The starting design was a nanobody of 113 residues, modelled against a bacterial LUD domain-containing protein, where it sat across a set of strands and their neighbouring loops.

Target sequence: MVDQYQKNLTPEQNIEIRRQELLVDLFFTGANAVTEDGQLVNLDGTGNRVAALTFGPKNVIVLVGRNKVTPDLEAAMVRVKNFAAPANAIRLQKQTPCAKTAYCEECSGPGRICNTWTITEKSNPKGRIKVILINQDLGL

Starting nanobody: DVQLQASGGGSVQAGGSLRLSCVASQNIFSFLFMGWYRQVPGSQRERVALINSAETYYAGSVEGRFTISRDNAKNSIYLQMNNLKPEDSAVYYCRATNLDSYWGQGTQVTVSS

This is the structural model for those sequences.
Amino acid sequence: MVDQYQKNLTPEQNIEIRRQELLVDLFFTGANAVTEDGQLVNLDGTGNRVAALTFGPKNVIVLVGRNKVTPDLEAAMVRVKNFAAPANAIRLQKQTPCAKTAYCEECSGPGRICNTWTITEKSNPKGRIKVILINQDLGL
Amino acid sequence: DVQLQASGGGSVQAGGSLRLSCVASQNIFSFLFMGWYRQVPGSQRERVALINSAETYYAGSVEGRFTISRDNAKNSIYLQMNNLKPEDSAVYYCRATNLDSYWGQGTQVTVSS
């Protein structure tokens, strides 16, 4: 008997799953950059990742590759906006200007994936967020 | 709470060497960064060296002369300071961070010309 219950989720089902992830005991995520002062920098499109990092899950583990370390916030924001975001737009086959030029052109179209910045400087409560650096390049 | 104990400061003539140590009250593998900072009176604390699980980072003024290292079994980091100059004189502090930051007490380094 062929399993016919495998199916793609609708957009509405995907949104509901992301909402439910705010109530989990443990949430895993990445970061777009980490400063040498230990600040986490994220730029999110849908906002579910930065929401879960900010509030909801009882514990958050952030996995970052060594390629994500930057000297300060300014360098972090430059890296994210001018390298990681255009590279992700290309990977996701978006119709943004940066997907065509490989540079951020500060677009405002419906395909934009760089909608919400967060800078996380401290875990509250203490120990809720734990950052793990992986000794290799991970993601963009 | 994490406690950091820095030691190894002292007086040395220019061109000399010192080795600083910082011992943590817990395992250090859980920290994102550990490092050394220094401060002269009237100035802000400046970052000297950092180490994580993958790489080391240095201020330009000390690169090639200072080496940071870690020993997870001893819950310690070290700063080997070679070819010391009078401008390296400062109070040196160790720091550990994983979003929360913890500082050691300072250890004085004095380099005479």
């Amino acid at each position: 008997m062929v399993d016919q219950y495998q199916k793609n989720l609708t957009p509405e089902q995907n949104i509901e799953i992301r909402r439910q992830e705010l109530l989990v005991d443990l949430f895993f995520t990445g970061a777009n950059a980490v400063t040498e002062d230990g600040q986490l920098v994220n730029l999110d499109g849908t906002g579910n990742r930065v929401a879960a990092l900010t509030f909801g899950p009882k514990n958050v583990i952030v996995l970052v590759g060594r390629n994500k370390v930057t000297p300060d916030l300014e360098a972090a924001m430059v890296r994210v906006k001018n390298f990681a975001a255009p590279a992700n737009a290309i990977r996701l086959q978006k119709q943004t200007p940066c997907a065509k030029t490989a540079y951020c052109e500060e677009c405002s179209g419906p395909g934009r994936i760089c909608n919400t910045w967060t800078i996380t400087e401290k875990s509250n409560p203490k120990g809720r967020i734990k950052v793990i650096l992986i000794n290799q390049d991970l993601g963009l | 709470d994490v406690q950091l104990q820095a030691s190894g400061g002292g007086s040395v003539q220019a061109g000399g060497s010192l080795r600083l140590s910082c011992v943590a009250s817990q395992n250090i593998f859980s920290f994102l960064f550990m490092g050394w900072y220094r401060q002269v009176p009237g100035s802000q604390r400046e970052r000297v060296a950092l180490i994580n699980s993958a790489e080391t980072y240095y201020a330009g003024s000390v690169e090639g002369r200072f080496t940071i290292s870690r020993d997870n079994a001893k819950n310690s980091i070290y700063l080997q300071m070679n070819n010391l100059k009078p401008e390296d004189s400062a109070v040196y502090y160790c720091r550990a961070t994983n979003l929360d930051s913890y500082w050691g007490q300072g250890t004085q380094v004095t380099v005479s010309s």

Residues are numbered sequentially along each chain, not by an antibody scheme. From CDR1, Leu32 lay on the target's Val131 and Leu133, and Phe33 on Thr35, Glu36, Gly38 and Val69. CDR2 spanned the target surface from Glu36 to Asn135, while Leu99 of CDR3 nestled among target residues including Leu40, Ile129 and Val131. The binder's Arg47 formed salt bridges with Glu36 and Asp37, its Arg95 with Asp37, and its Asp1 with Lys126.

All structures and binding effects here were computed, and experiments might show something different.

## Asn98Tyr

With Asn98Tyr in CDR3, the nanobody was predicted to bind more weakly than the starting design. The asparagine had rested on the target's Val131 and hydrogen-bonded to its backbone. The mutant could not be placed reliably, but tyrosine was probably too long to preserve that bond.

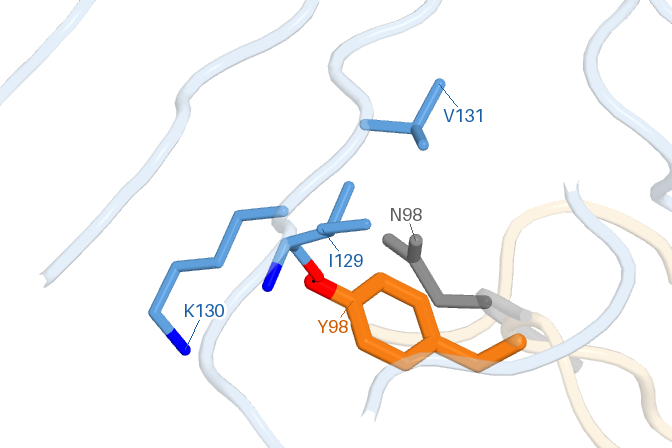
Asn98Tyr, with the old side chain in gray, the new one in orange, and target residues Ile129, Lys130 and Val131 in blue. In every panel, a dashed line is a polar contact in that particular model; some don't hold up in repeat predictions, and the text doesn't count them.

## Ser53Trp

The CDR2 mutant Ser53Trp was expected to be a weaker binder. Serine had made a hydrogen bond to the backbone of target Leu133. No dependable pose emerged for tryptophan, whose bulk may not fit so close to the strand.

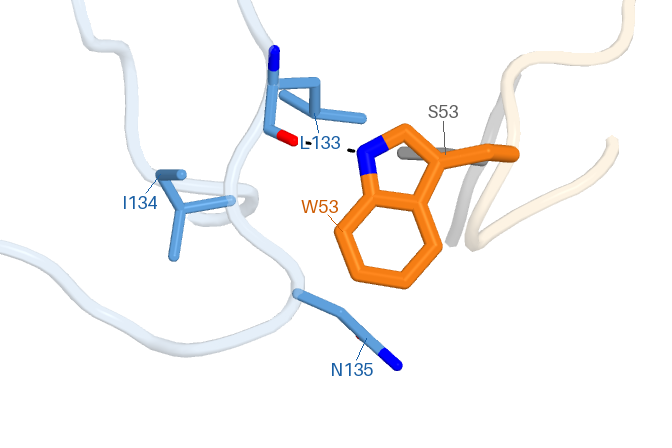
Ser53Trp beside target residues Leu133, Ile134 and Asn135.

## Leu32His

Leu32His, in CDR1, weakened the predicted binding. Leucine had covered the target's Val131 and Leu133, a hydrophobic patch that would plausibly suit a polar imidazole less well, although the mutant's position was uncertain.

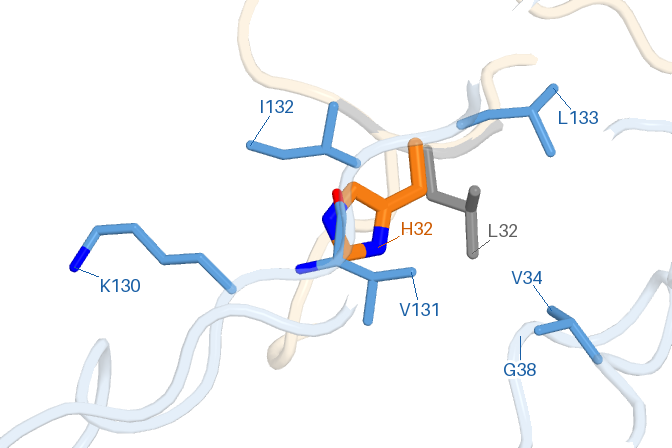
Leu32His laid onto the earlier pose, near target Val34, Val131 and Leu133.

## Leu50Ser

The Leu50Ser mutant was predicted to bind more weakly. This CDR2 leucine had leaned against target Glu36. Even a charged residue offers methylene groups to pack against, and serine was perhaps too short to reach them; there was no trustworthy pose to confirm it.

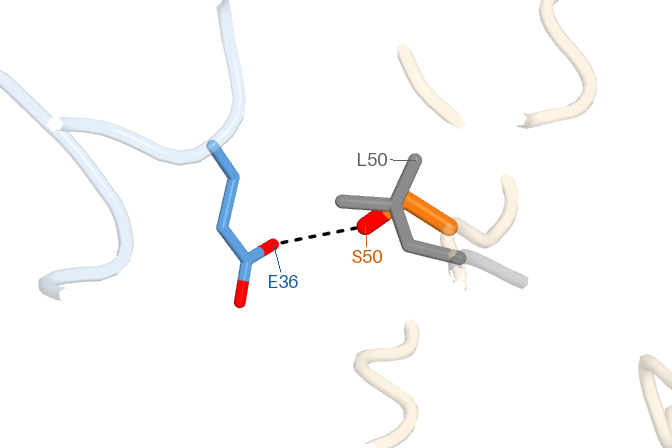
Leu50Ser next to target Glu36.

## Tyr102Phe

Tyr102Phe left predicted binding about the same. The CDR3 tyrosine had both lain against target Lys126 and hydrogen-bonded to it, whereas phenylalanine only grazed it. That bond apparently contributed little, and the starting design remained the running best.

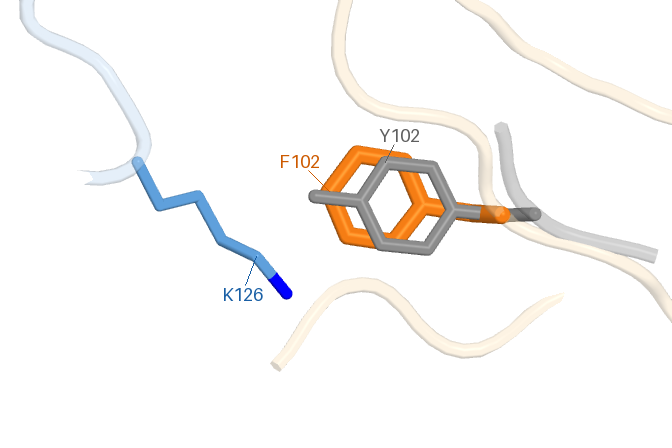
Tyr102Phe next to target Lys126.

## Phe33Asn and Asn98Tyr

Combining Phe33Asn with Asn98Tyr gave what was expected to be a weaker binder, with no well-defined pose. It removed both the ring that had covered target Thr35, Glu36, Gly38 and Val69 and the asparagine bonded to Val131. Since Asn98Tyr was unfavorable alone, the effect of Phe33Asn could not be separated.

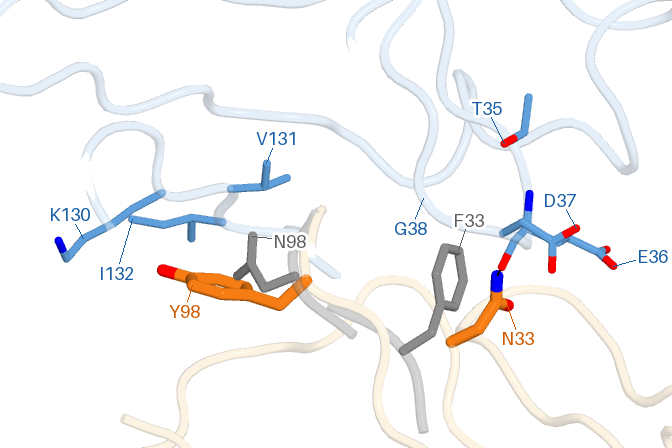
Phe33Asn and Asn98Tyr with target Thr35 to Gly38 and Lys130 to Ile132.

## Arg95His and Leu99Gly

The CDR3 pair Arg95His and Leu99Gly was predicted to make the nanobody bind more weakly. Histidine, shorter and mostly neutral, would struggle to keep arginine's salt bridge to target Asp37, and glycine would vacate leucine's niche by Leu40, Ile129 and Val131. Either could have been responsible, and the modelled complex was too uncertain to say.

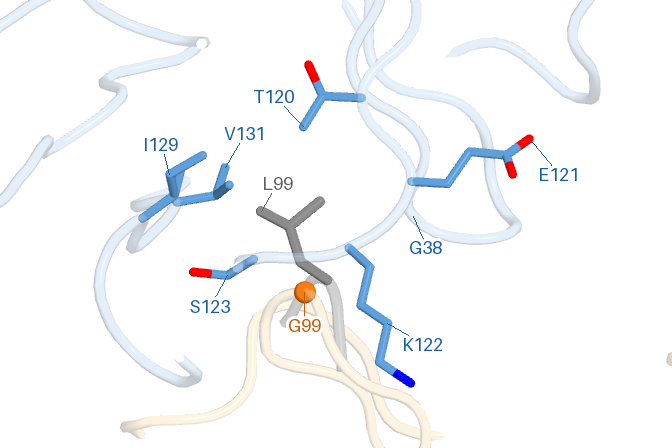
Leu99Gly laid onto the earlier pose, near target Thr120, Lys122, Ile129 and Val131.

## Phe33Leu and Asp100Ser

A mutant carrying Phe33Leu and Asp100Ser was expected to be a weaker binder. It traded the flat ring over target Gly38 and Val69 for a branched chain, and removed a negative charge beside Lys126. Without a reliable pose or either single mutant, neither loss could be singled out.

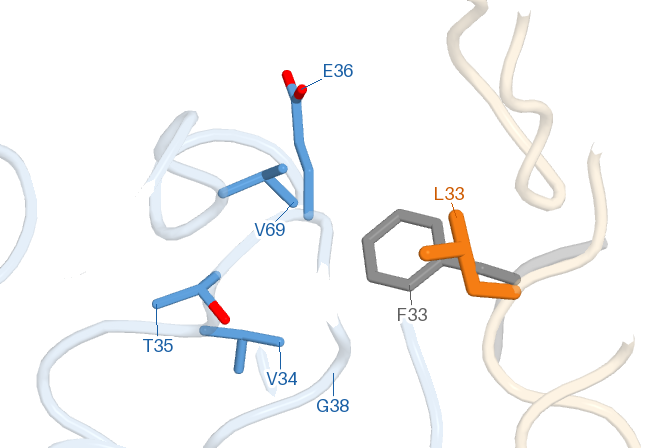
Phe33Leu laid onto the earlier pose, near target Thr35, Glu36, Gly38 and Val69.

## Asp100Glu

With Asp100Glu, the nanobody was predicted to bind more tightly, and this mutant became the running best. Both acids lay against target Lys126, so the contacts did not explain the gain. The extra methylene may have let the CDR3 carboxylate sit more comfortably near the lysine.

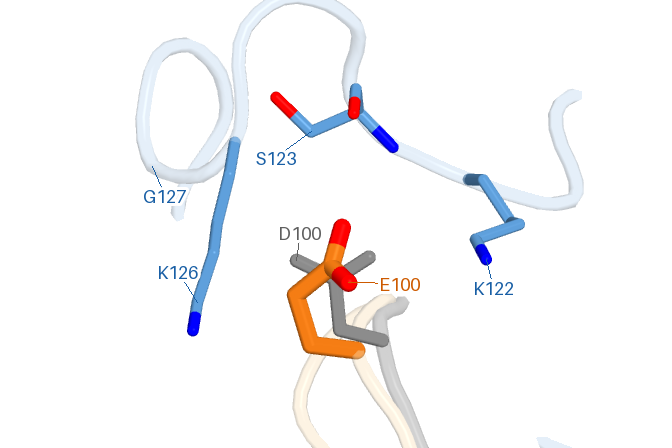
Asp100Glu with target Lys122, Ser123, Lys126 and Gly127.

## Leu50Ile and Ala54Tyr

Adding Leu50Ile and Ala54Tyr in CDR2 produced a design expected to be a stronger binder, and both were carried forward. Isoleucine kept the contact with target Glu36. Where alanine had touched the target's Arg66 and Asn135, tyrosine lay along Leu133, Ile134 and Asn135 and hydrogen-bonded to the Leu133 backbone, while the binder's Ser53 lost its bond there.

Elsewhere, the binder's framework Tyr37 gained a hydrogen bond to target Asp37, and its Glu55 a salt bridge to Arg66. The tyrosine's broader coverage was a tempting explanation, but neither mutation was tested alone.

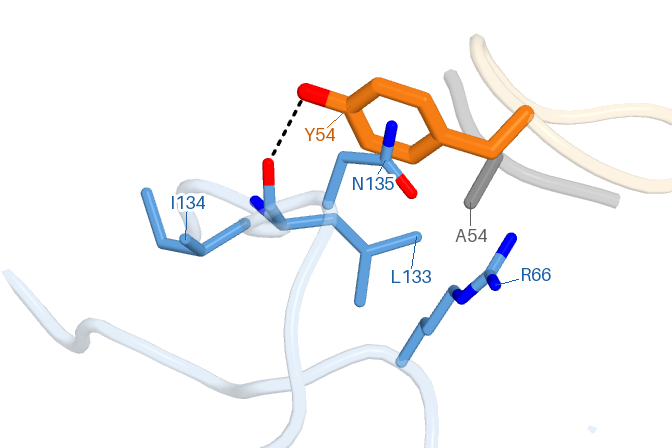
Ala54Tyr with target Arg66, Leu133, Ile134 and Asn135.

## Leu32Ile

Leu32Ile made no appreciable difference to predicted binding and was not kept. Isoleucine held on to target Val131 but lost Leu133, while the binder's Tyr54 picked up Arg66 and its Glu100 picked up Lys122. Set beside the histidine result, this suggested that aliphatic character mattered more here than exact branching.

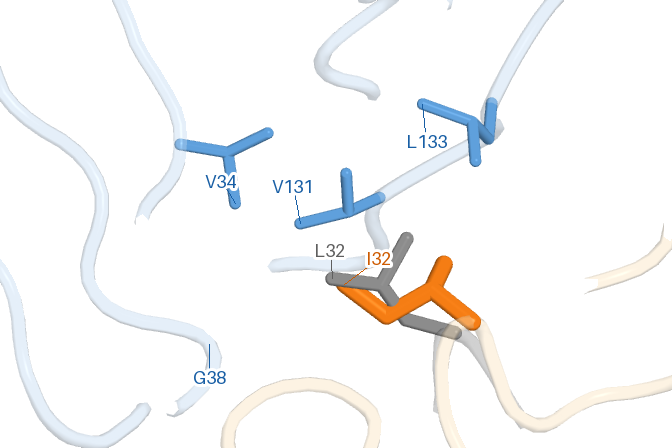
Leu32Ile with target Val34, Gly38, Val131 and Leu133.

## Phe33Tyr

The Phe33Tyr mutant was predicted to bind far more weakly than the running best. Phenylalanine had contacted target Glu36, Gly38 and Val69. Tyrosine gained contact with Thr35 and a hydrogen bond to its backbone, but lost Val69. Accommodating the hydroxyl may have pulled the ring off its hydrophobic partner, and a new hydrogen bond need not repay the cost of stripping water from a polar group.

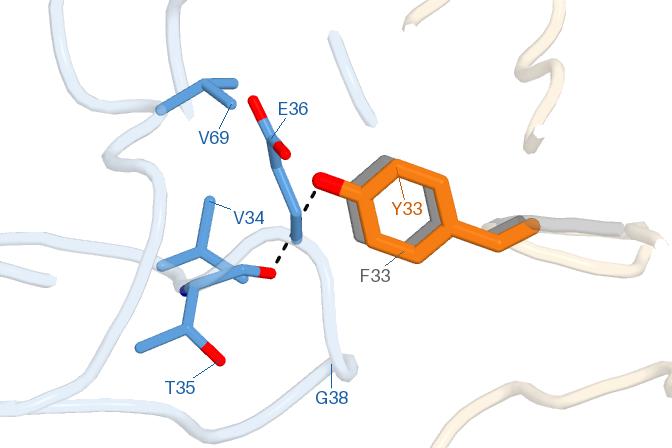
Phe33Tyr with target Thr35, Glu36, Gly38 and Val69.

## Tyr57Pro

Tyr57Pro was expected to make a much weaker binder. The CDR2 tyrosine had rested on target Glu36 and Val69, and the mutant found no convincing placement. Proline would remove that aromatic surface and could also distort the nanobody's own backbone.

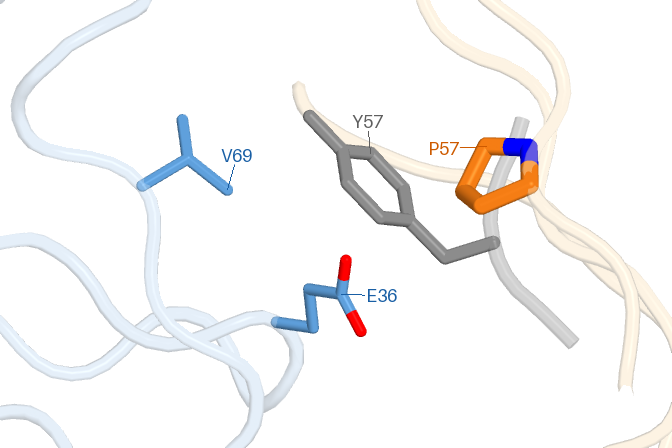
Tyr57Pro with target Glu36 and Val69.

## Asn98Arg and Leu99Asn

Together, Asn98Arg and Leu99Asn weakened predicted binding greatly. Both original residues had gripped target Val131, the asparagine through a backbone hydrogen bond and the leucine as part of its wider niche. The new contacts were uncertain, but a long cation and a small polar amide seemed poor substitutes in those roles.

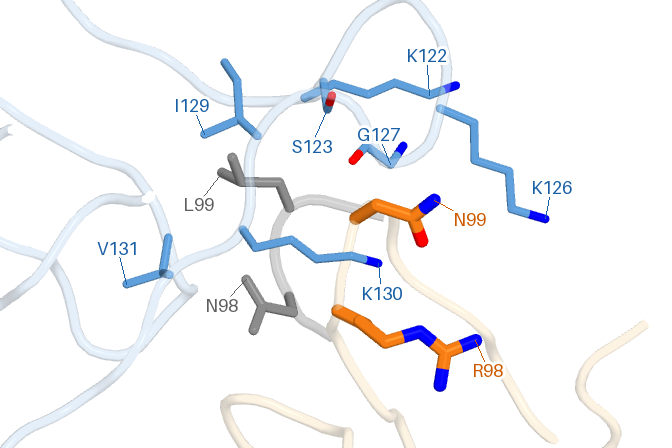
Asn98Arg and Leu99Asn laid onto the earlier pose, near target Lys122, Lys126, Ile129 and Val131.

## Leu99Tyr

With Leu99Tyr alone, the nanobody was predicted to bind far more weakly. Leucine had fitted among the target's Leu40, Thr120, Lys122, Ser123, Ile129 and Val131. The mutant had no credible pose, and the likeliest reading was that this niche could not take a larger, rigid ring with a polar tip.

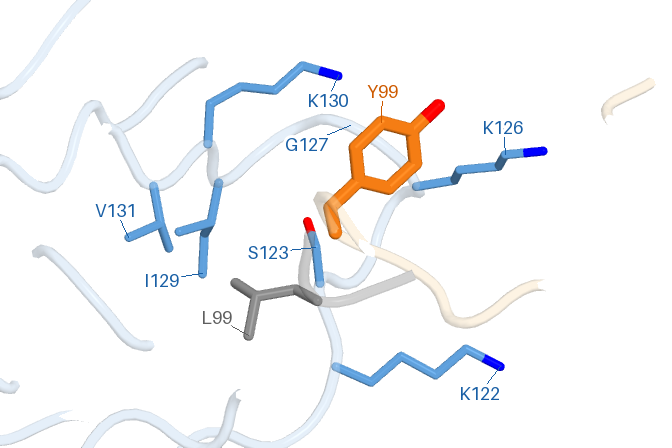
Leu99Tyr laid onto the earlier pose, near target Lys122, Ser123, Ile129 and Val131.

## Leu32Ile and Thr97Lys

The mutant pairing Leu32Ile with Thr97Lys was expected to be a much weaker binder. Leu32Ile alone had been neutral, which pointed to the lysine in CDR3. Threonine had only brushed target Asp37, and although a nearby acid might seem to invite a positive charge, there may have been no room for a long side chain. The mutant's geometry remained unresolved.

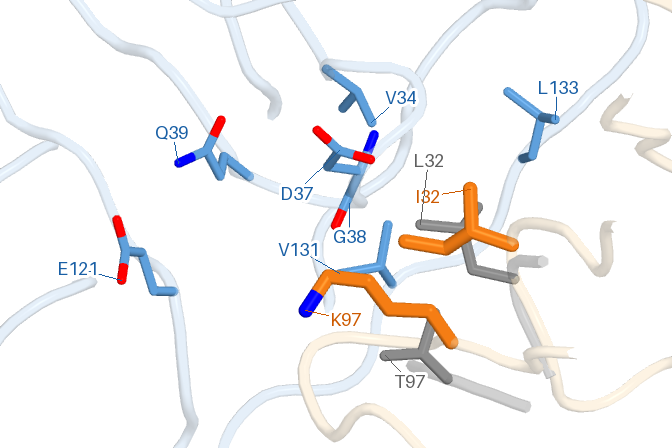
Leu32Ile and Thr97Lys with target Asp37, Gly38, Val131 and Leu133.

## Glu55Asp

The CDR2 mutant Glu55Asp was predicted to bind far more tightly and became the running best. Aspartate kept the salt bridge to target Arg66 but no longer lay against that side chain. The binder's Tyr54 now touched Arg66 and its Glu100 reached Lys122, while its Leu99 lost Thr120.

The shorter acid may have held the arginine while leaving room for the tyrosine. However, the same new contacts had appeared with Leu32Ile to no benefit, so they did not account for the size of the gain.

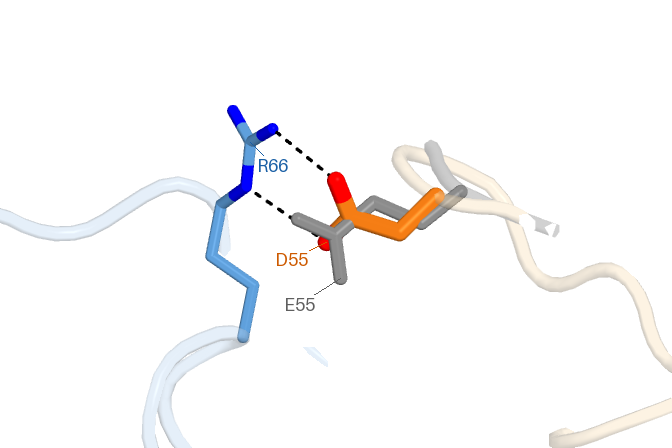
Glu55Asp next to target Arg66.

## Glu100Asp and Tyr102Phe

With Glu100Asp and Tyr102Phe, predicted binding was essentially unchanged, and neither was kept. Aspartate stayed on target Lys126, lost Lys122 and gained a hydrogen bond to the Gly127 backbone; phenylalanine again gave up the bond to Lys126. Glutamate's earlier advantage may therefore have depended on the surrounding sequence.

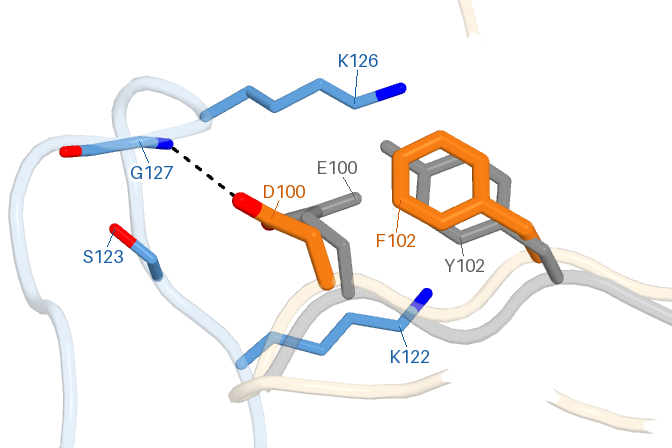
Glu100Asp and Tyr102Phe with target Lys122, Ser123, Lys126 and Gly127.

## The final design and what the target favors

The best design overall carried Leu50Ile, Ala54Tyr, Glu55Asp and Asp100Glu. It was predicted to bind far more tightly than the start, with moderate confidence in the modelled interface.

Final nanobody: DVQLQASGGGSVQAGGSLRLSCVASQNIFSFLFMGWYRQVPGSQRERVAIINSYDTYYAGSVEGRFTISRDNAKNSIYLQMNNLKPEDSAVYYCRATNLESYWGQGTQVTVSS

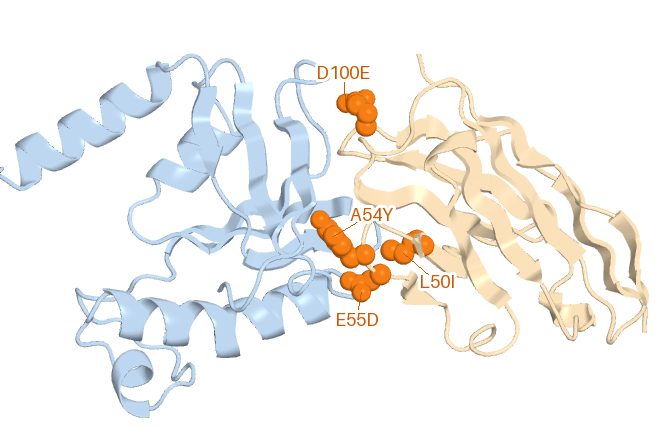
The final complex, with the target in pale blue, the binder in pale orange and the mutated side chains as orange spheres.

The predictions favored a closely fitted, largely hydrophobic center on the binder: leucine or isoleucine at 32 against target Val131, phenylalanine at 33 and tyrosine at 57 against Glu36 and Val69, and leucine at 99 by Leu40 and Ile129. They also favored keeping the binder's Asn98 for its bond to the Val131 backbone, and pairing isoleucine at 50, on Glu36, with tyrosine at 54, along Leu133 to Asn135.

Around that center, the preferred designs matched the target's charges, with aspartate at 55 for Arg66 and an acid at 100 near Lys126. The binder's Arg47 and Arg95 stayed by the acidic Glu36 and Asp37 loop, though neither was tested alone, while the hydroxyl of its Tyr102 appeared dispensable.

The predictions argued against polar replacements at binder positions 32, 33 and 50, bulky ones at 53, 97, 98 and 99, and proline at 57. On this target they favored preserving the central fit and adjusting the reach of the side chains around it.